# A helical minibinder on the surface of a peroxiredoxin

The starting design was a 68-residue minibinder that set three helices against a peroxiredoxin from Chloroflexota, covering a target helix and the loops nearby. Every structure and binding outcome described here was computed, not measured.

Target sequence: MSAEVGQSAPELTAINNERQPVTLADLKGKTTVLVFFPGAFTGGCQEEACTFRDALAEYNDLGAQVYGVSVDSFFAQDAFIGANDLNFPFLSDYSRKTIEDYGIAVNDFAGMPGYTTSTRAVFVIDSEGTLRYKVAVAPTEQPDFDEIKNAVSQIK

Starting design: GFSDKELRRKAYEVFKYLRDGDRKGAIKLVKKVHKKATPKEQSLLFFYLNYFFDRWLENPDYEDEESQ

Co-folded model of the target and the binder:
């Protein structure tokens, strides 16, 4: 288990859509909600992303920033954001290093030999970089959004 | 809907906009394609964008022959 509640969150090794690296240090100072999904091409990802889009003001009012994370290229992420009018940033883990470090990598995804992506997961990291909440669900399921919001609300 | 060839061509056009830094052009085309596409075609659009990205990383001069 590479990501444990109560311990420092694993490092981010990801690229934003301005082609710049983003690390955990860049995110410190605010509560961060990392929303991992298997990929823009998979079912359920639009629904999840749109749910976070519609709730973004609530997360921001709680002092939290939301980032989508997937192994998609930042090109596919830009297209996904545009297609769904999403209002929060995405980080590309096209190297797969972040999903390995967070312990959520799934090999041979959907019967595709050699294709590694993440399961559907949400991590809540406090302003000092400590992991406060995590959930992982099957790709065909959605996380409990009320549970996530509650976890964020309990962080000072 | 789209035939497989049409969708690949549209995805390649979107990829070219993004490769060349024209995010506005890419988003305009993506919205047109996405609005007409079935859920499976929407998924395939994004799959092709990742596919073209991988080819471009391996070879910056990559051109998609099936989209010519």
């Amino acid at each position: 288990m590479s990501a444990e509640v109560g311990q420092s969150a694993p490092e981010l090794t990801a690229i934003n859509n301005e082609r710049q690296p983003v690390t955990l240090a860049d995110l410190k100072g605010k509560t961060t909600v990392l929303v991992f999904f298997p990929g823009a091409f998979t079912g359920g990802c639009q629904e999840e992303a749109c749910t976070f889009r519609d709730a973004l003001a609530e997360y921001n009012d709680l002092g939290a920033q939301v980032y989508g994370v997937s192994v998609d290229s930042f090109f596919a992420q830009d297209a996904f954001i545009g297609a769904n009018d999403l209002n929060f940033p995405f980080l590309s883990d096209y190297s797969r290093k972040t999903i390995e470090d967070y312990g959520i990598a799934v090999n041979d995804f959907a019967g595709m030999p050699g294709y590694t992506t993440s399961t559907r997961a949400v991590f809540v990291i406090d302003s000092e970089g400590t992991l406060r909440y995590k959930v992982a669900v099957a790709p065909t399921e959605q996380p409990d959004f009320d549970e996530i919001k509650n976890a964020v609300s309990q962080i000072k | 809907g789209f035939s497989d060839k049409e969708l690949r061509r549209k995805a390649y056009e979107v990829f070219k906009y993004l490769r060349d830094g024209d995010r506005k052009g890419a988003i305009k085309l993506v919205k047109k394609v996405h609005k007409k596409a079935t859920p499976k075609e929407q998924s395939l659009l994004f799959f092709y964008l990742n596919y073209f990205f991988d080819r471009w990383l391996e070879n910056p001069d990559y051109e998609d022959e099936e989209s010519q």

The binder's helix 1 lay against target F75, while helix 2 followed the target from D78 to D85. Helix 3 stretched between target F41 and Y94. Each round altered the best design so far, and all changes were made in the binder.

## Backbone bonds and the patch around target F41

Round 1 tried L18P in helix 1. The leucine had touched target F75 and D78, and its backbone had hydrogen-bonded to target R19. The modelled interaction got much weaker. No reliable placement of the binder emerged, perhaps because proline distorted the helix.

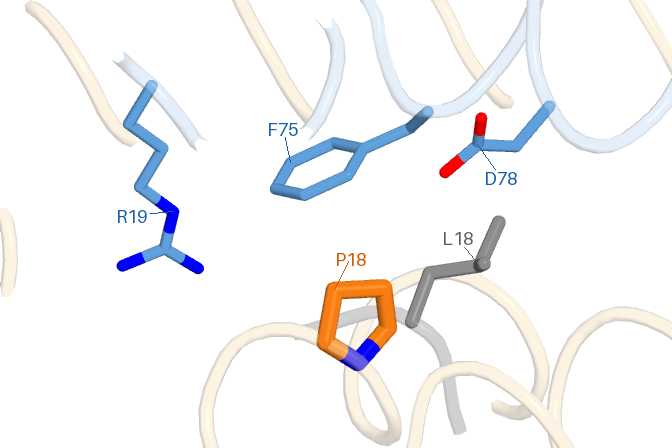
L18P near target R19, F75 and D78, with the old side chain gray, the new one orange and target residues blue. Each close-up shows one of several predicted models, with close polar atoms joined by dashes; the text counts only contacts that most of the models share.

Round 2 paired S43D with N50D in helix 3. The serine had hydrogen-bonded to the backbone of target F41, and the asparagine to target D72 and S73. Computed binding fell sharply, and the complex could not be modelled with confidence. Aspartate's charged side chain cannot donate hydrogen bonds and may have been repelled by target D72, though neither change was tested alone.

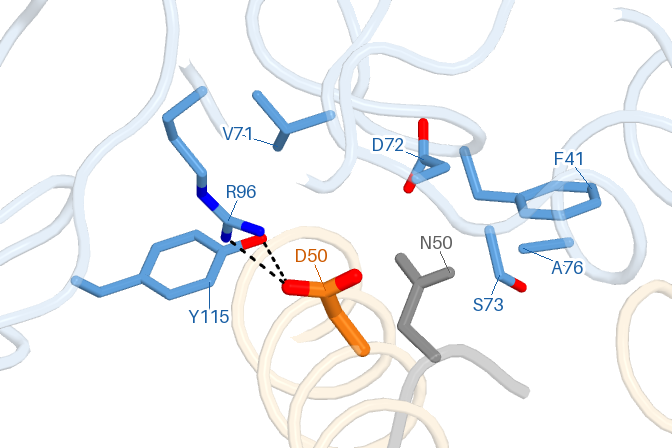
N50D among target residues including D72, S73 and A76.

Round 3 made F46Y, where the helix 3 phenylalanine had rested against target A40, F41, A79 and F80. Computed binding went up, and the change was kept. Tyrosine preserved the aromatic ring and touched the same hydrophobic residues, so the contacts did not explain the gain.

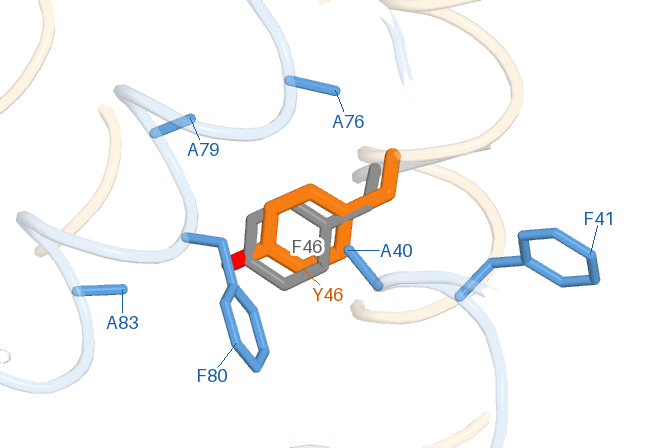
F46Y beside target A40, F41, A79 and F80.

## Along the target helix

Round 4 introduced R23F in helix 2. The arginine had formed salt bridges with target E18 and D78 and a hydrogen bond to the backbone of target N17. The result was a far weaker modelled interaction. Phenylalanine still leaned on target D78 but offered neither charge nor a hydrogen-bond donor, which this polar patch probably needed.

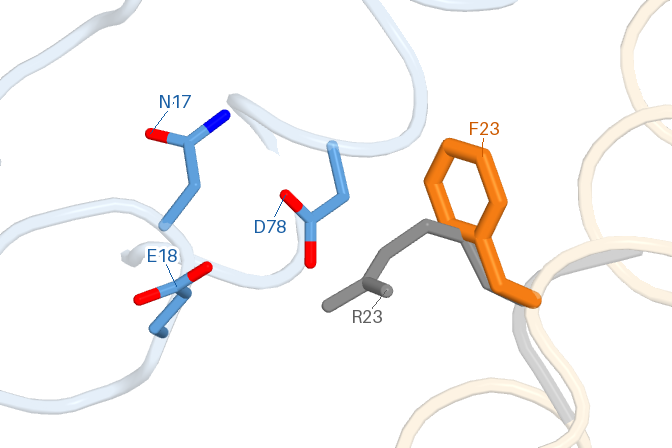
R23F with target N17, E18 and D78.

Round 5 combined H34L, in helix 2, with F53H, in helix 3. Binder H34 had touched target A83, and binder F53 had nestled among target S73, F74, F75 and Y94. Computed binding dropped steeply. The leucine only grazed target A83, the new histidine lost target F74, and binder V30 and Q42 lost contacts too. Poorer packing at either changed site could have been responsible.

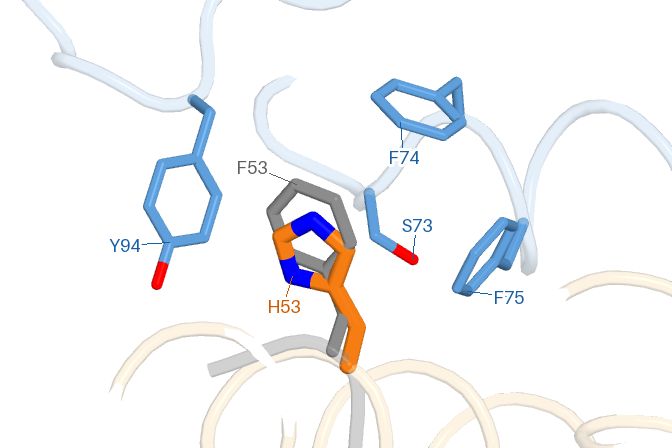
F53H with target S73, F74, F75 and Y94.

Round 6 brought L18I and H34M, replacing residues that had lain against target F75 and A83, respectively. The modelled interaction weakened greatly. Isoleucine reached target F74, F75 and D78, but methionine hardly met target A83, and binder Q42 lost its hydrogen bond to target Q46. Isoleucine's branching near the backbone may have strained helix 1, or the loss of histidine may have mattered.

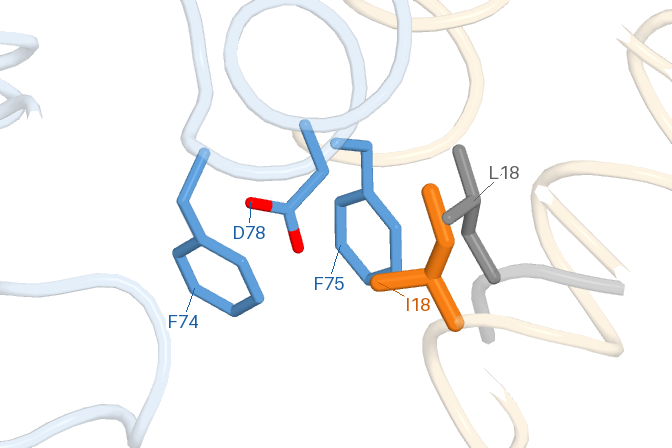
L18I against target F74, F75 and D78.

Round 7 changed two rings with Y46W and F53I. The tyrosine had covered the patch around target F41, and the phenylalanine the one around target F74. Computed binding went down. Tryptophan kept the tyrosine's partners, whereas isoleucine touched only target F75 and A76, and binder F15 and L18 came away from target F75. Lost aromatic packing was a plausible cause, but so was tryptophan's bulk.

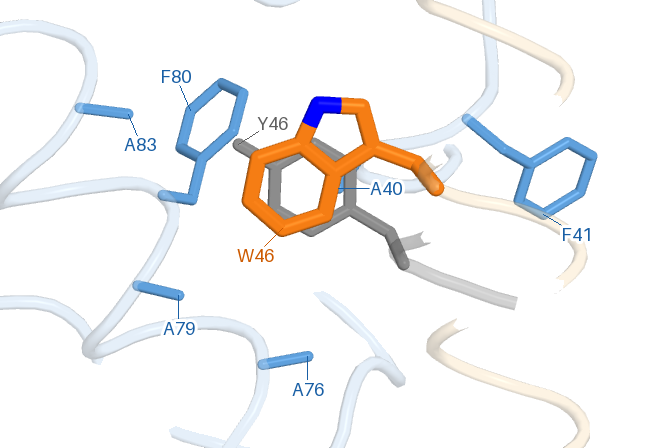
Y46W beside target A40, F41, A79 and F80.

## Beside target F41 and D78

Round 8 joined E41Q and F47L in helix 3. The glutamate had made no lasting target contact, and the phenylalanine had merely brushed target F41 and M112. The modelled interaction got stronger, and both changes were carried forward. Leucine settled against target F41, while glutamine stayed free. The backbone of binder R19 gained a hydrogen bond to target R19, although binder Q42 lost its bond to target Q46. Leucine probably fitted better, but removing a negative charge may also have helped.

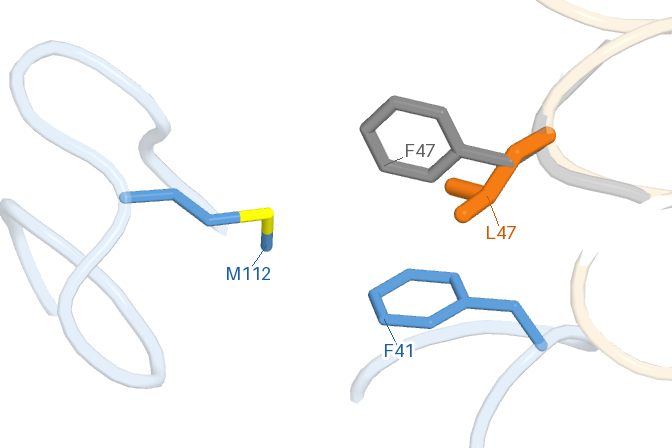
F47L near target F41 and M112.

Round 9 tested L47Y on the leucine that now rested on target F41. Computed binding declined. Tyrosine made only glancing contact there, as phenylalanine had, suggesting that a large ring fitted this spot less well than leucine.

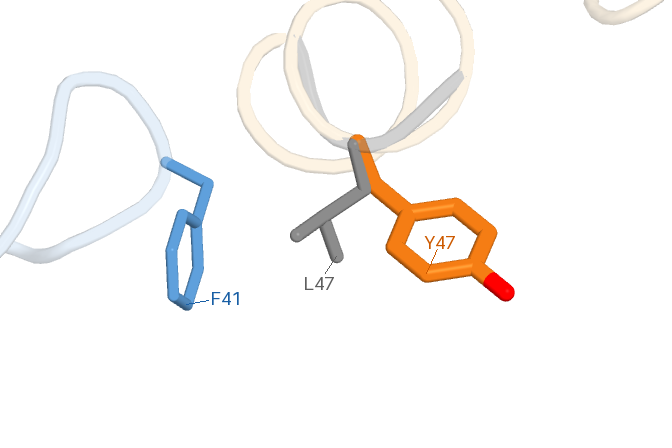
L47Y next to target F41.

Round 10 tried R23K, where arginine had bonded to target D78 and the backbone of target N17. The modelled interaction was about as strong as before, so arginine stayed. Lysine kept both the salt bridge and the hydrogen bond, although binder R19 lost its contacts. Set beside R23F, this suggested that a positively charged donor was what counted.

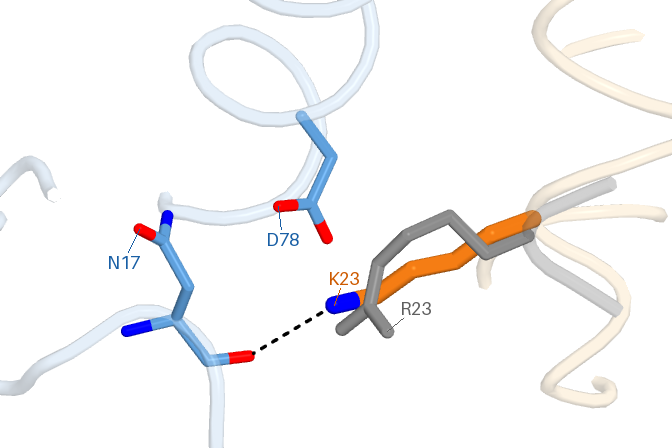
R23K with target N17 and D78.

## Around the binder's periphery

Round 11 reversed a charge with E13R, at a helix 1 position without a regular target partner. Computed binding held level, and the change was dropped. Arginine found no partner either, which probably explained the indifference.

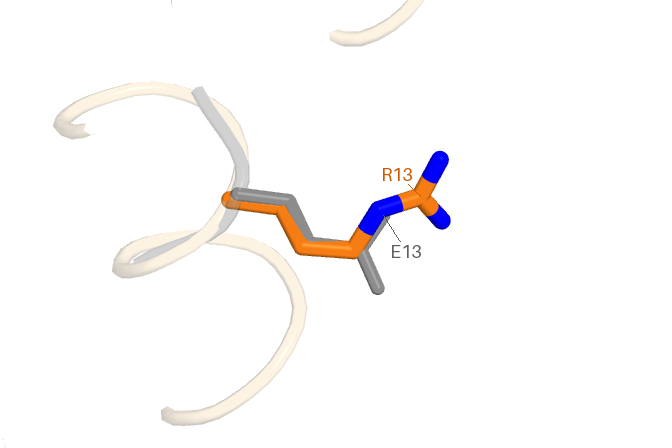
E13R, with no target residue close enough to show.

Round 12 made D4L in helix 1 and R55K in helix 3. Neither original residue had consistently touched the target. The modelled interaction was essentially unchanged, and neither change was adopted. Both replacements stayed off the interface, and a new contact between binder L18 and target D78 brought no evident benefit.

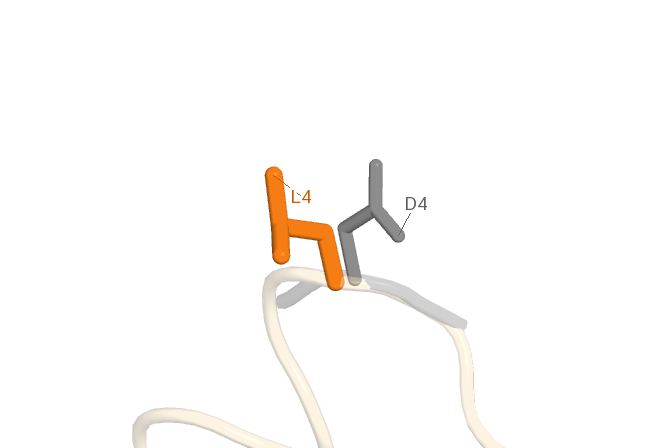
D4L, with no target residue near enough to draw.

Round 13 placed D61N in a loop, where aspartate had lacked any persistent target contact. Computed binding remained much the same, and the best design so far stood. Asparagine also stayed clear, so this charge seemed unimportant.

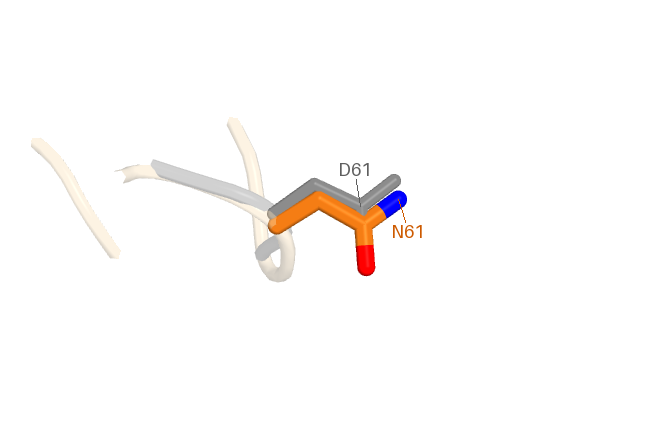
D61N, with no target residue within drawing range.

## Around target F75 and A76

Round 14 applied F15L to the helix 1 ring that had pressed against target F75. The modelled interaction became far weaker. No dependable binding arrangement was found, suggesting that the smaller leucine could not replace the contact between two aromatic rings.

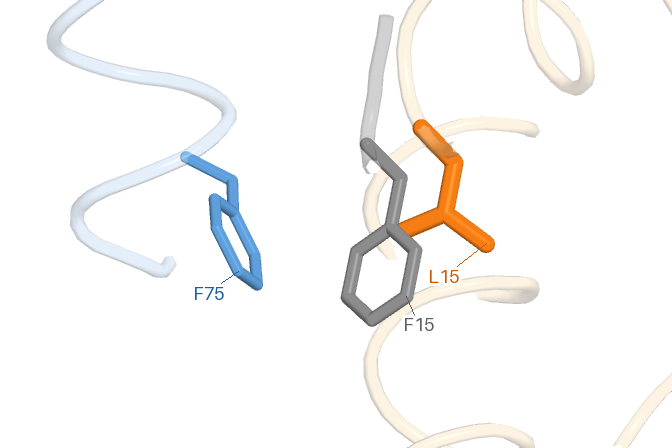
F15L beside target F75.

Round 15 coupled I27V with F53I. Binder I27, in helix 2, had covered target G82, and binder F53 had touched target S73, F74, F75 and Y94. Computed binding went down a long way. The binder shifted: valine still met target G82, but the new isoleucine retained only target F75, from which binder F15 and R19 withdrew. Every replacement of binder F53 had accompanied a decline, pointing to a need for its ring, though each came with another change.

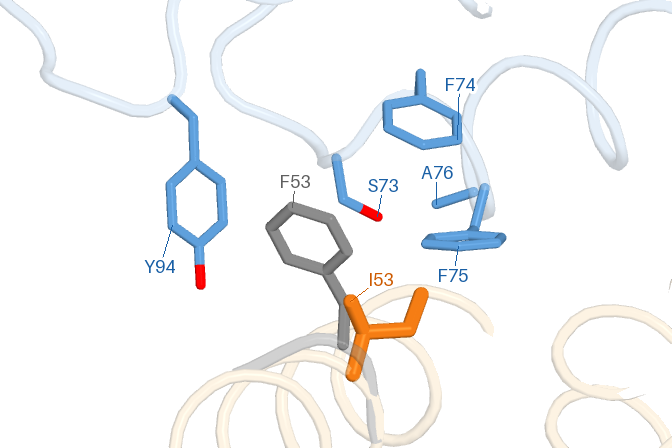
F53I among target S73, F74, F75, A76 and Y94.

Round 16 introduced L49F in helix 3, where leucine had sat on target A76. A weaker modelled interaction followed. Phenylalanine reached target A79 as well, but binder V30 lost that same partner and binder R19 lost its contacts. The larger ring may have crowded the interface.

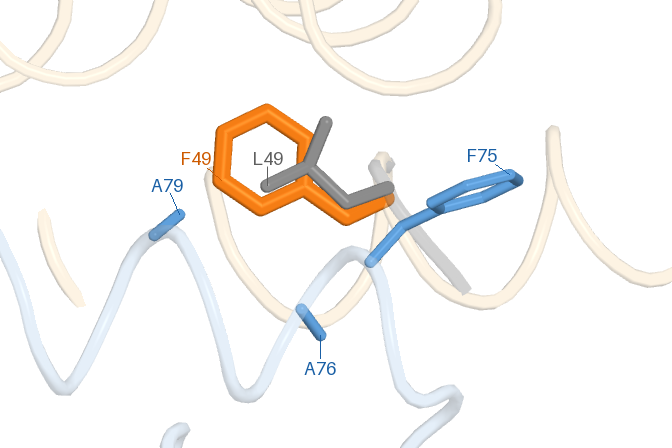
L49F near target F75, A76 and A79.

Round 17 tried Y48T, at a helix 3 tyrosine with no sustained target contact. Computed binding hardly moved, and tyrosine was retained. Threonine likewise stayed off the target, the likely reason. Elsewhere, binder L18 gained target D78 while binder R19 lost target F75.

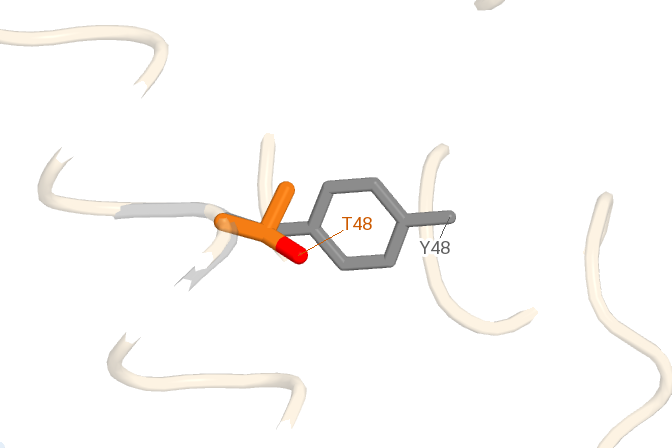
Y48T, with no target residue close enough to appear.

## What this target wants from a binder

The best design overall came from round 8 and carried E41Q, F46Y and F47L. Its modelled interaction was far stronger than that of the starting design, and its interface was predicted with confidence.

Final design: GFSDKELRRKAYEVFKYLRDGDRKGAIKLVKKVHKKATPKQQSLLYLYLNYFFDRWLENPDYEDEESQ

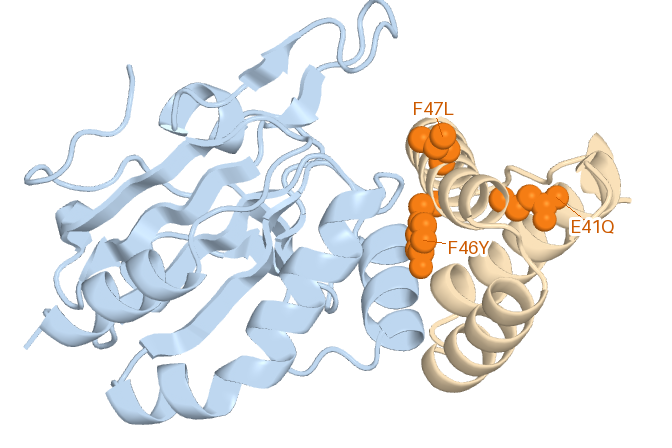
The final complex, with the target pale blue, the binder pale orange and side chains that differ from the start as orange spheres.

The predictions favored hydrophobic cover over two patches. Around target F75 and Y94, that meant phenylalanine at binder position 15 and probably 53, supported by binder L18, W56 and L57. Around target F41, it meant tyrosine at binder position 46 and leucine at 47. Between the patches, leucine at binder position 49 suited the small target A76, while binder I27, V30 and H34 lined the target helix farther along.

For polar contacts, the predictions favored arginine or lysine at binder position 23, facing target D78, and the neutral donors S43 and N50 in binder helix 3. Binder K31 also paired with target D85, though it was never varied.

The predictions argued against proline at binder position 18, aromatic rings at 23, 47 or 49, aspartates at 43 and 50 together, and giving up the phenylalanines beside target F75. Changes confined to positions away from the target made little difference, and extra contacts alone did not ensure stronger computed binding.